The target was the bacterial FAD assembly factor SdhE: MDIHNKARIHWACRRGMRELDISIMPFFEHEYDSLSDEEKRIFVRLLQSDDPDLFNWLMNHGKPADAELEQMVRLIQTRNRERGPVAI

The starting design was an antibody Fv: VH: QVQLVQSGAEVKKPGSSVKVSCKASGGFADRAAISWVRQAPGQGLEWMGWILPKYGTTNYAQKFQGRVIITADESSNTAYMELNSLKSEDTAVYYCAKSYYHYDVYRRLKVSLRFDIWGQGTMVTVSS VL: DIVLTQTPLSLPVSLGDQASISCRSSQSLLDEYGTTYLHWYLQKPGQSPKLLIYKVLNRGSGVPDRFSGSGSGTDFTLKISRVEAEDLGVYFCSQVNSDGTGTFGAGTKLELK

A model of the two together, with the target as the first chain:
């Protein structure tokens, strides 16, 4: 698994839902480089989730059964909240 | 909530074809995959193939390659499964089912085949 | 292709029992990302299948917490902590091959003694 090819990971961040794209893409663009290698692997694994799961988890409608994925979802939410809204 | 509503039961003769429809009442999601799964009487589930309605891309189980045609019409939110050269062994309930896909970091298509939503089933009987 | 073997094929129970159903794959289902696409369905008599558990551990929408999944690699288990009448039917496991094709196990019938 290549956690250093940002162009490929950037491509994988583009989802079929606008709500995901305004959450995941800004996190990747602003925060990915600050993640540890282990956190990067977990983020890439989170991207293997189906869009409805990502949407529900990021909107607090349930949580991943996997603790590492749950922690990553919370990190995305925290960093996005601290950085502020992306839309005008 | 999305529902998958299928066309009604059919009785067919050997050698003929059947075309079953599956309408998504709330429309297809951009990253939806629609599969067809059949179940012969008293038997288990058998995956036949899927379509990505957005692109028309299909993938078929080897057993049905050459006999099955899966299509979709995004404007009517309807997928279709056509099975040709029917035999008595094709007597079954045919289900459509919805899952999702994504692309991995190598841009490979990944279809989860986790079927969140199923149609009600369509009985196709093939008899002389 | 990967073969899924379910055991038992028939599981007689009393209401209130704990039930355990096994699904074994002919190859490891762990992918390069650490994901396993192993799913469970219940088909009640006369009905379409319904998703219970996906990716080994996750409950589907509206699925009670008495259903749980476990396992890794080649060995997977569905557990029902207290069987209710609405749980009777046939349980199927499924997975997706690397070429995007799907397979199902043969099914396990959960039925009253």
């Amino acid at each position: 698994m290549d956690i250093h090819n940002k162009a490929r990971i950037h491509w994988a961040c583009r989802r079929g839902m606008r709500e995901l794209d305004i959450s995941i893409m800004p996190f990747f663009e602003h925060e990915y480089d600050s993640l540890s290698d282990e956190e990067k692997r977990i983020f890439v694994r989170l991207l293997q989730s189906d869009d409805p799961d990502l949407f529900n988890w990021l909107m607090n409608h349930g949580k991943p059964a996997d603790a590492e994925l749950e922690q990553m979802v919370r990190l995305i939410q925290t960093r996005n909240r601290e950085r502020g809204p992306v839309a005008i | 909530q999305v529902q998958l509503v299928q066309s009604g039961a059919e009785v067919k003769k050997p050698g003929s074809s059947v075309k079953v429809s599956c309408k998504a009442s709330g429309g297809f999601a951009d990253r939806a995959a629609i599969s067809w799964v059949r179940q012969a009487p008293g038997q288990g589930l058998e995956w036949m193939g899927w379509i990505l309605p957005k692109y028309g891309t299909t993938n078929y189980a080897q057993k049905f390659q050459g006999r099955v045609i899966i299509t979709a019409d995004e404007s009517s939110n309807t997928a279709y499964m056509e099975l040709n050269s029917l035999k008595s062994e094709d007597t079954a309930v045919y289900y459509c089912a919805k899952s999702y896909y994504h692309y991995d970091v190598y841009r490979r298509l990944k279809v989860s085949l986790r079927f969140d939503i199923w149609g009600q089933g369509t009985m196709v009987t093939v008899s002389s | 292709d990967i073969v899924l073997t379910q055991t038992p094929l028939s599981l007689p129970v009393s209401l209130g029992d704990q039930a355990s159903i096994s699904c074994r794959s002919s190859q490891s289902l762990l992918d390069e990302y650490g994901t396993t696409y192993l799913h469970w369905y219940l088909q009640k008599p006369g009905q379409s299948p319904k998703l219970l558990i996906y990716k080994v551990l996750n409950r589907g929408s509206g699925v009670p917490d008495r259903f749980s999944g476990s396992g890794s690699g080649t060995d997977f288990t569905l557990k029902i902590s207290r069987v209710e009448a609405e749980d009777l039917g046939v349980y199927f496991c499924s997975q997706v091959n690397s070429d995007g094709t799907g397979t199902f196990g043969a099914g396990t019938k959960l039925e009253l003694k």

The site spanned SdhE helix residues R8, I9, W11 and A12, a second helical patch around V44 and Q48, and an acidic stretch from D50 to D53. Loop residues, including M1, D2, R14, R15 and A65, completed it. Heavy-chain CDR-H3 supplied most of the starting contacts. Numbering here is sequential along each chain and follows no antibody scheme. Every structure and outcome below was computed, and none was measured.

## Candidate 1: heavy-chain Y106F and S112T

In CDR-H3, Y106 hydrogen-bonded to the backbone of target D2 and lay against target R8, while S112 hydrogen-bonded to target D50. With both mutated, computed binding fell sharply. T112 kept its bond and F106 still met R8, but the bond to D2 was gone, making the missing tyrosine hydroxyl the likelier cause.

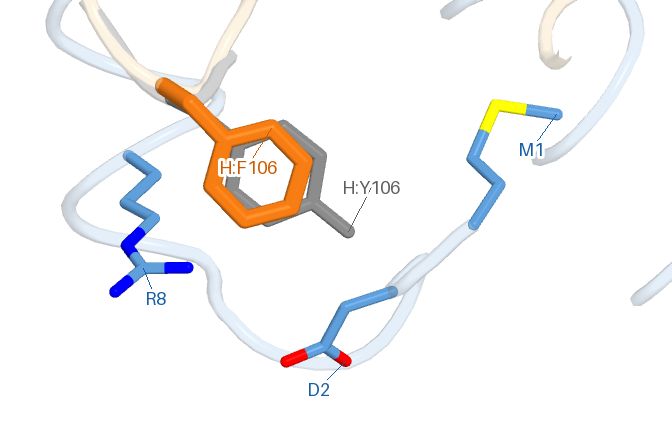
Heavy-chain Y106F is shown with the old side chain in gray, the new one in orange, and target M1, D2 and R8 in blue. These views use one predicted model apiece and draw its polar contacts as dashes; the discussion ignores those that don't recur across predictions.

## Candidate 2: heavy-chain T57K and light-chain Y33N

T57 in CDR-H2 had no consistent contact with SdhE, whereas Y33 in CDR-L1 rested against target M1, V44 and Q48. This candidate underperformed badly in silico, and the model could not place it reliably. A small, polar asparagine probably could not cover the surface the ring had, though the added lysine may also have mattered.

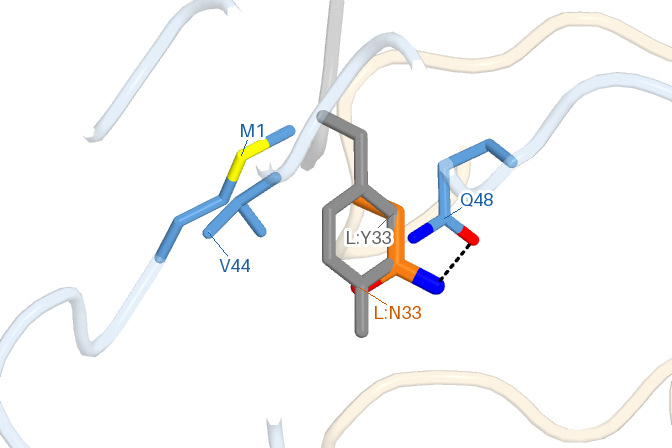
Light-chain Y33N is shown with target M1, V44 and Q48.

## Candidate 3: heavy-chain R114W and light-chain Y33R

R114 in CDR-H3 formed salt bridges with target D50 and D53, and Y33 covered target M1, V44 and Q48. By the model, the variant was far less likely to bind. No dependable pose emerged. Either mutation could have been responsible, since one removed a positive charge from an acidic patch and the other brought one to a partly nonpolar surface.

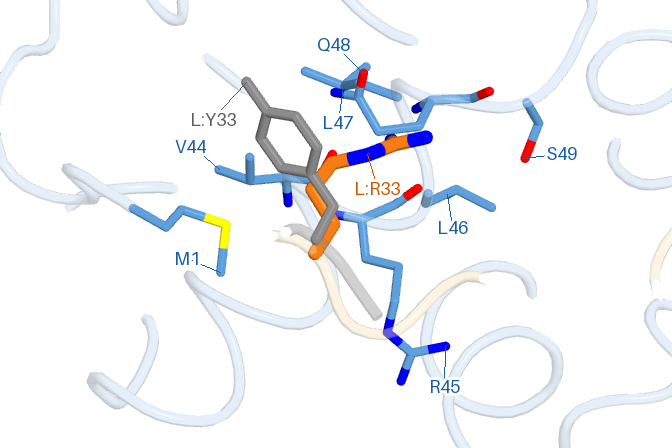
Light-chain Y33R is overlaid on the earlier design's pose, with target M1 and V44 through S49.

## Candidate 4: heavy-chain Y100L and light-chain Y33L

Leucine replaced both Y100 in CDR-H3, which lay against target D50 and P52, and Y33, which met target M1, V44 and Q48. Computed binding went down.

L100 kept its partners, but L33 reached only Q48. Elsewhere, heavy-chain S112 lost its bond to target D50, heavy-chain V105 shifted from target I9 to V44, and light-chain L57 picked up target D66. Reduced coverage at light-chain 33 and the lost hydrogen bond plausibly outweighed the new contacts.

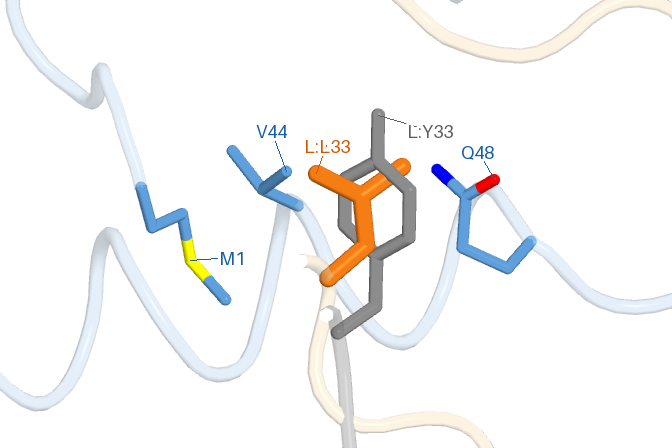
Light-chain Y33L appears beside target M1, V44 and Q48.

## Candidate 5: heavy-chain Y103W and R114Q

Y103 in CDR-H3 only grazed target W11 and A12, while R114 paired with target D50 and D53. The candidate underperformed by a wide margin in silico, and its placement was uncertain. Neutral glutamine cannot form salt bridges, which offered one explanation. Crowding by the larger tryptophan was another.

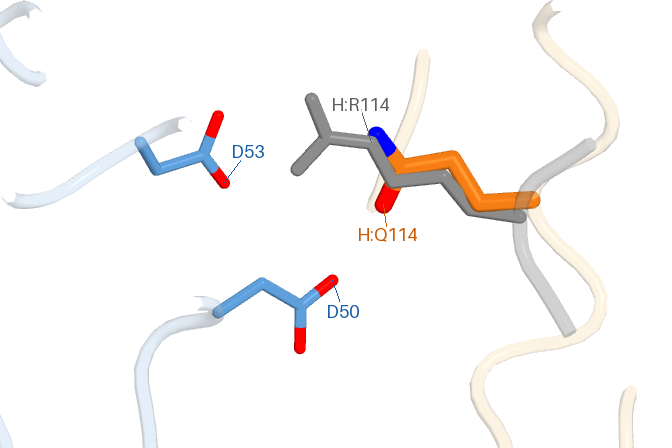
Heavy-chain R114Q is shown with target D50 and D53.

## Candidate 6: heavy-chain Y100F and light-chain Y33M

Y100 sat against target D50 and P52, and Y33 against target M1, V44 and Q48. Replacing them sent computed binding steeply down. F100 held the same contacts, and M33 retained M1 and Q48 but missed V44. This suggested that a flexible chain was a poor substitute for the light-chain ring, although the contacts did not explain why the drop exceeded that of candidate 4.

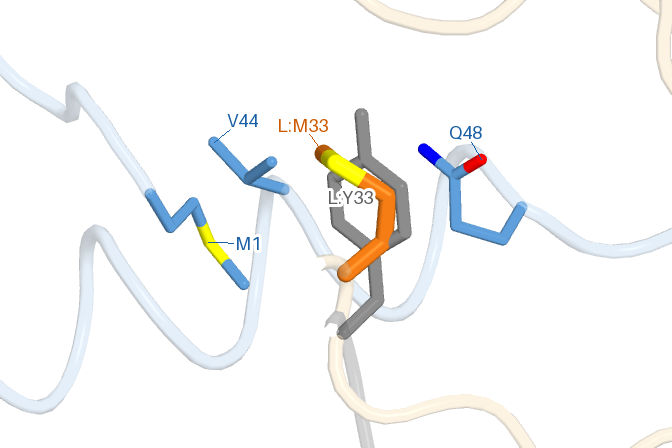
Light-chain Y33M is drawn with target M1, V44 and Q48.

## Candidate 7: heavy-chain D30L and D104L

Both aspartates made only glancing contact: D30 in CDR-H1 with target G16, and D104 in CDR-H3 with target W11, A12 and Q48. The model rated the double leucine much less likely to bind and settled on no clear pose. Such faint contacts could not account for this. One of the aspartates may have supported its loop's shape or complemented nearby target arginines.

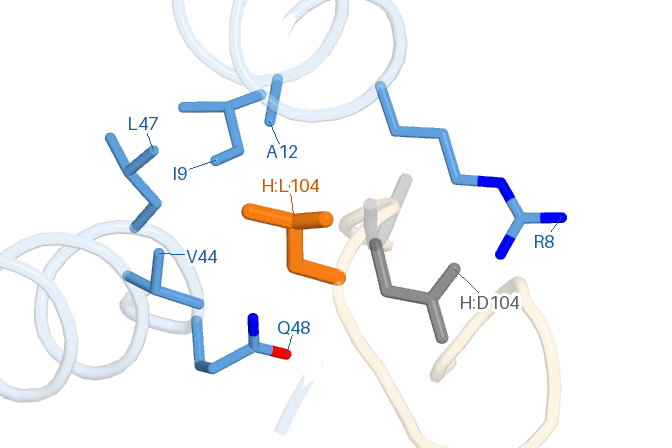
Heavy-chain D104L is shown among target R8, I9, A12, V44, L47 and Q48.

## Candidate 8: heavy-chain H102A and R114K

H102 in CDR-H3 pressed against target Q48 and hydrogen-bonded to it, while R114 bridged target D50 and D53. This pair underperformed in silico. K114 preserved both salt bridges and heavy-chain V105 gained target V44, but A102 merely brushed target R15, Q48 and S49. Losing the histidine's hold on Q48 seemed the main cost.

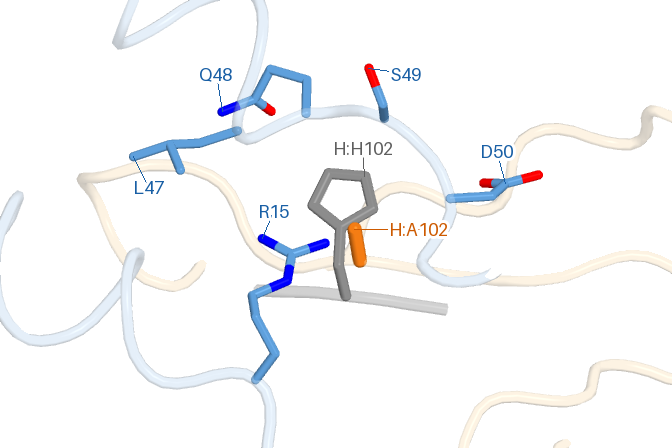
Heavy-chain H102A appears with target R15 and L47 through D50.

## Candidate 9: heavy-chain Y103F and V105I

Within CDR-H3, Y103 skimmed target W11 and A12, and V105 leaned on target I9. Computed binding went up, and both mutations were carried forward in place of the starting design.

F103 now packed against W11, and I105 reached target V44 as well as I9. Heavy-chain R31 also gained a salt bridge to target D51. A less polar ring and a slightly longer branched side chain probably fitted these hydrophobic residues more closely, but neither mutation was tested alone.

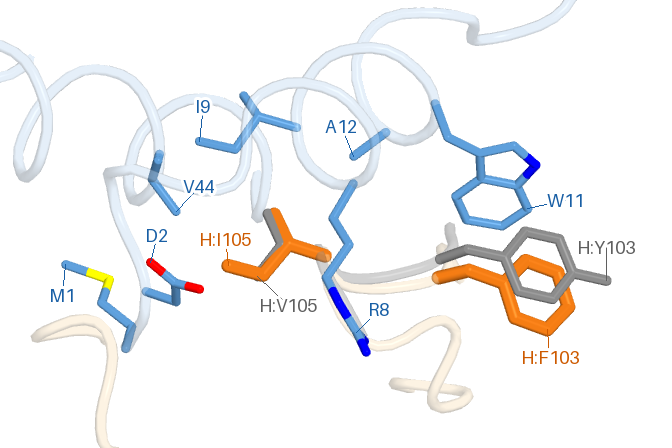
Heavy-chain V105I and Y103F are shown with target residues including I9, W11, A12 and V44.

## Candidate 10: heavy-chain R107L and light-chain Y54H

R107 in CDR-H3 lay along target W11, and framework residue Y54 both touched and hydrogen-bonded to target D53. By the model, the variant was less likely to bind than the best design so far, candidate 9.

L107 still met W11, but H54 scarcely reached D53. Heavy-chain R31 lost its bridge to target D51, and heavy-chain Y106 moved its packing from target R8 to D2. Histidine was probably too short to reproduce the tyrosine's bond, though the other shifts may have contributed.

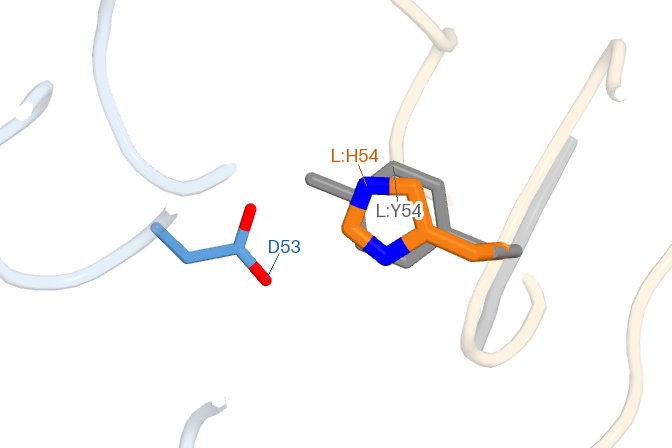
Light-chain Y54H is drawn beside target D53.

## Candidate 11: heavy-chain D104N and Y106F

D104 lightly touched target W11, A12 and Q48, while Y106 bonded to the backbone of target D2 and rested on target R8. Computed binding dropped far below that of candidate 9, leaving no trustworthy pose to inspect. Removal of the hydroxyl was again a plausible cause, and it obscured any effect of neutralizing D104.

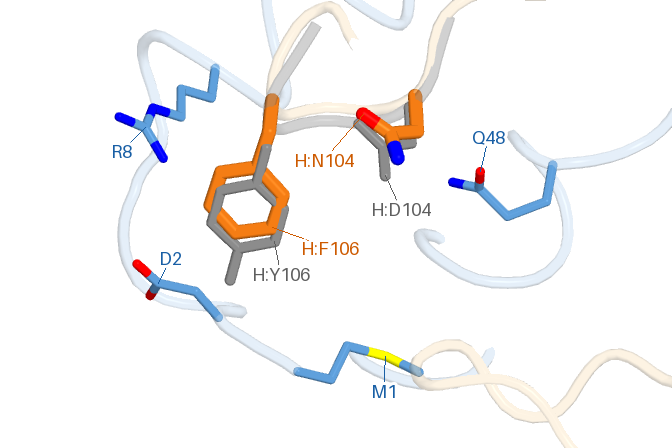
Heavy-chain Y106F and D104N appear with target M1, D2, R8 and Q48.

## Candidate 12: heavy-chain I105L and Y106V

I105 spanned target I9 and V44, and its neighbor Y106 engaged target D2 and R8. In silico, this candidate underperformed heavily. L105 kept both hydrophobic partners and V106 still touched R8, but the hydrogen bond to the D2 backbone disappeared. As in candidate 1, contact with R8 alone appeared insufficient.

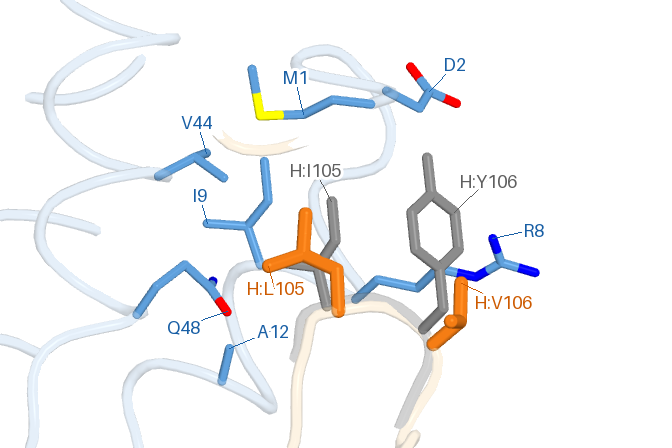
Heavy-chain I105L and Y106V are shown with target residues including D2, R8, I9 and V44.

## Candidate 13: heavy-chain Y100K and R107M

Y100 covered target D50 and P52, and R107 flanked target W11. The mutations made binding much less likely by the model, which could not position the Fv with confidence. Lysine might have complemented D50, but it lacked a flat ring to lay against proline. That loss, or the removal of the charge at heavy-chain 107, may have caused the decline.

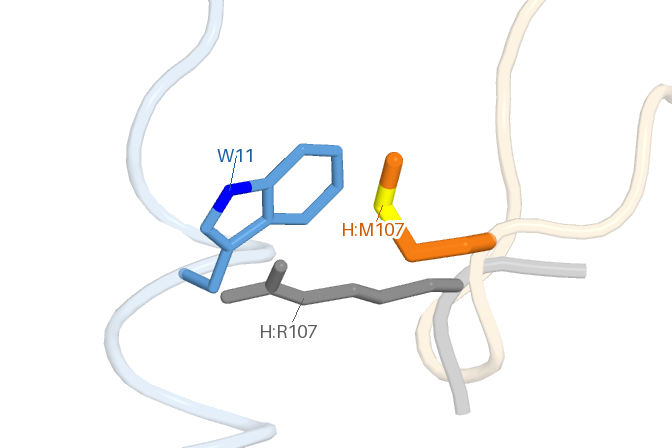
Heavy-chain R107M is drawn beside target W11.

## Candidate 14: heavy-chain Y106F and R114M

Y106 bonded to the backbone of target D2 and met target R8, while R114 paired with target D50 and D53. A large fall in computed binding followed, and the pose was unresolved. The replacements kept much of the original bulk but lacked the hydroxyl and the charge, so two polar anchors were probably lost together.

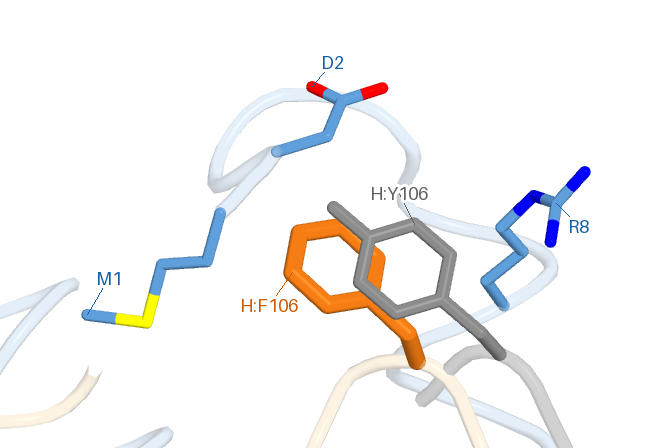
Heavy-chain Y106F is overlaid on the earlier design's pose, with target M1, D2 and R8.

## Candidate 15: heavy-chain R31Q and light-chain T35S

R31 in CDR-H1 formed a salt bridge with target D51 but also lay against the like-charged target R15. T35 in CDR-L1 just brushed target R45 and Q48. Computed binding was essentially unchanged, and candidate 9 remained the best design so far.

Q31 hydrogen-bonded to the backbone of R15, S35 stayed peripheral, and light-chain Y37 gained a bond to the backbone of target Q48. The new bonds and relief of repulsion may have offset the lost salt bridge.

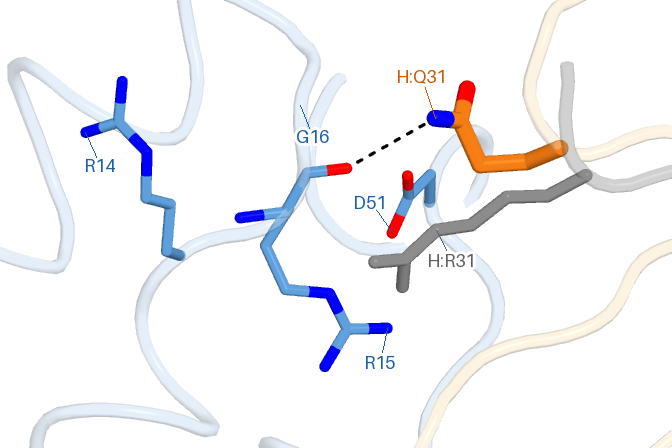
Heavy-chain R31Q is shown with target R14, R15, G16 and D51.

## Candidate 16: heavy-chain R114K and light-chain L57S

R114 bridged target D50 and D53, while L57 in CDR-L2 by now only grazed target A65. This candidate outperformed the best design so far in silico, and both mutations were kept.

K114 maintained both bridges, and S57 remained in faint contact with A65. Light-chain Y37 gained a hydrogen bond to the backbone of target Q48, while heavy-chain R31 lost both its bridge to target D51 and its close approach to the charge of target R15. A subtle resettling of the interface may have helped, but candidate 15 showed similar shifts without a gain, so the contacts did not fully explain the result. Neither mutation could be credited alone.

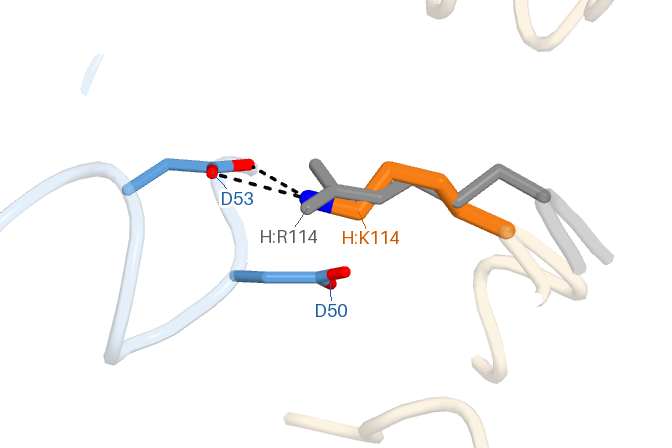
Heavy-chain R114K appears with target D50 and D53.

## The resulting design

Candidate 16 was the best overall, carrying heavy-chain Y103F, V105I and R114K with light-chain L57S. It far outperformed the starting design in silico, and its interface was predicted with confidence.

Its sequence was: VH: QVQLVQSGAEVKKPGSSVKVSCKASGGFADRAAISWVRQAPGQGLEWMGWILPKYGTTNYAQKFQGRVIITADESSNTAYMELNSLKSEDTAVYYCAKSYYHFDIYRRLKVSLKFDIWGQGTMVTVSS VL: DIVLTQTPLSLPVSLGDQASISCRSSQSLLDEYGTTYLHWYLQKPGQSPKLLIYKVSNRGSGVPDRFSGSGSGTDFTLKISRVEAEDLGVYFCSQVNSDGTGTFGAGTKLELK

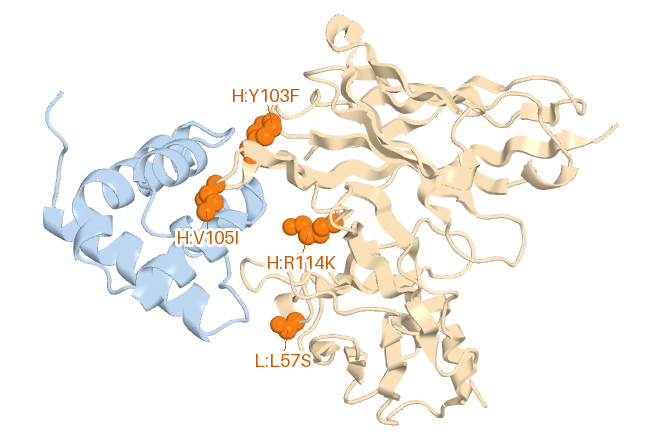
The whole final complex is shown with the target in pale blue, the binder in pale orange, and side chains that differ from the start as orange spheres.

## What the predictions favored

Because mutations came in pairs, the preferences at single positions were inferred. At the acidic patch, the predictions favored a positive side chain at heavy-chain 114. Arginine and lysine both bridged target D50 and D53, whereas every candidate with a neutral replacement lacked a reliable pose. Heavy-chain S112 and light-chain Y54 added hydrogen bonds to those aspartates, and heavy-chain Y100 covered target D50 and P52.

The hydrophobic surface favored heavy-chain F103 against target W11, alongside heavy-chain R107, and heavy-chain I105 across target I9 and V44. Tyrosine was preferred at heavy-chain 106, for its bond to the target D2 backbone, and at light-chain 33, for its coverage of target M1, V44 and Q48. Heavy-chain H102 and light-chain Y37 hydrogen-bonded to target Q48, and light-chain N58 to the target A65 backbone.

Heavy-chain 31 and light-chain 35 and 57 appeared to leave room for variation. The predictions argued against neutralizing heavy-chain 114, truncating heavy-chain H102 and, less certainly, replacing heavy-chain D104 or R107. They also favored keeping the tyrosines at heavy-chain 100 and 106 and light-chain 33 and 54, since every candidate that replaced one lost computed binding.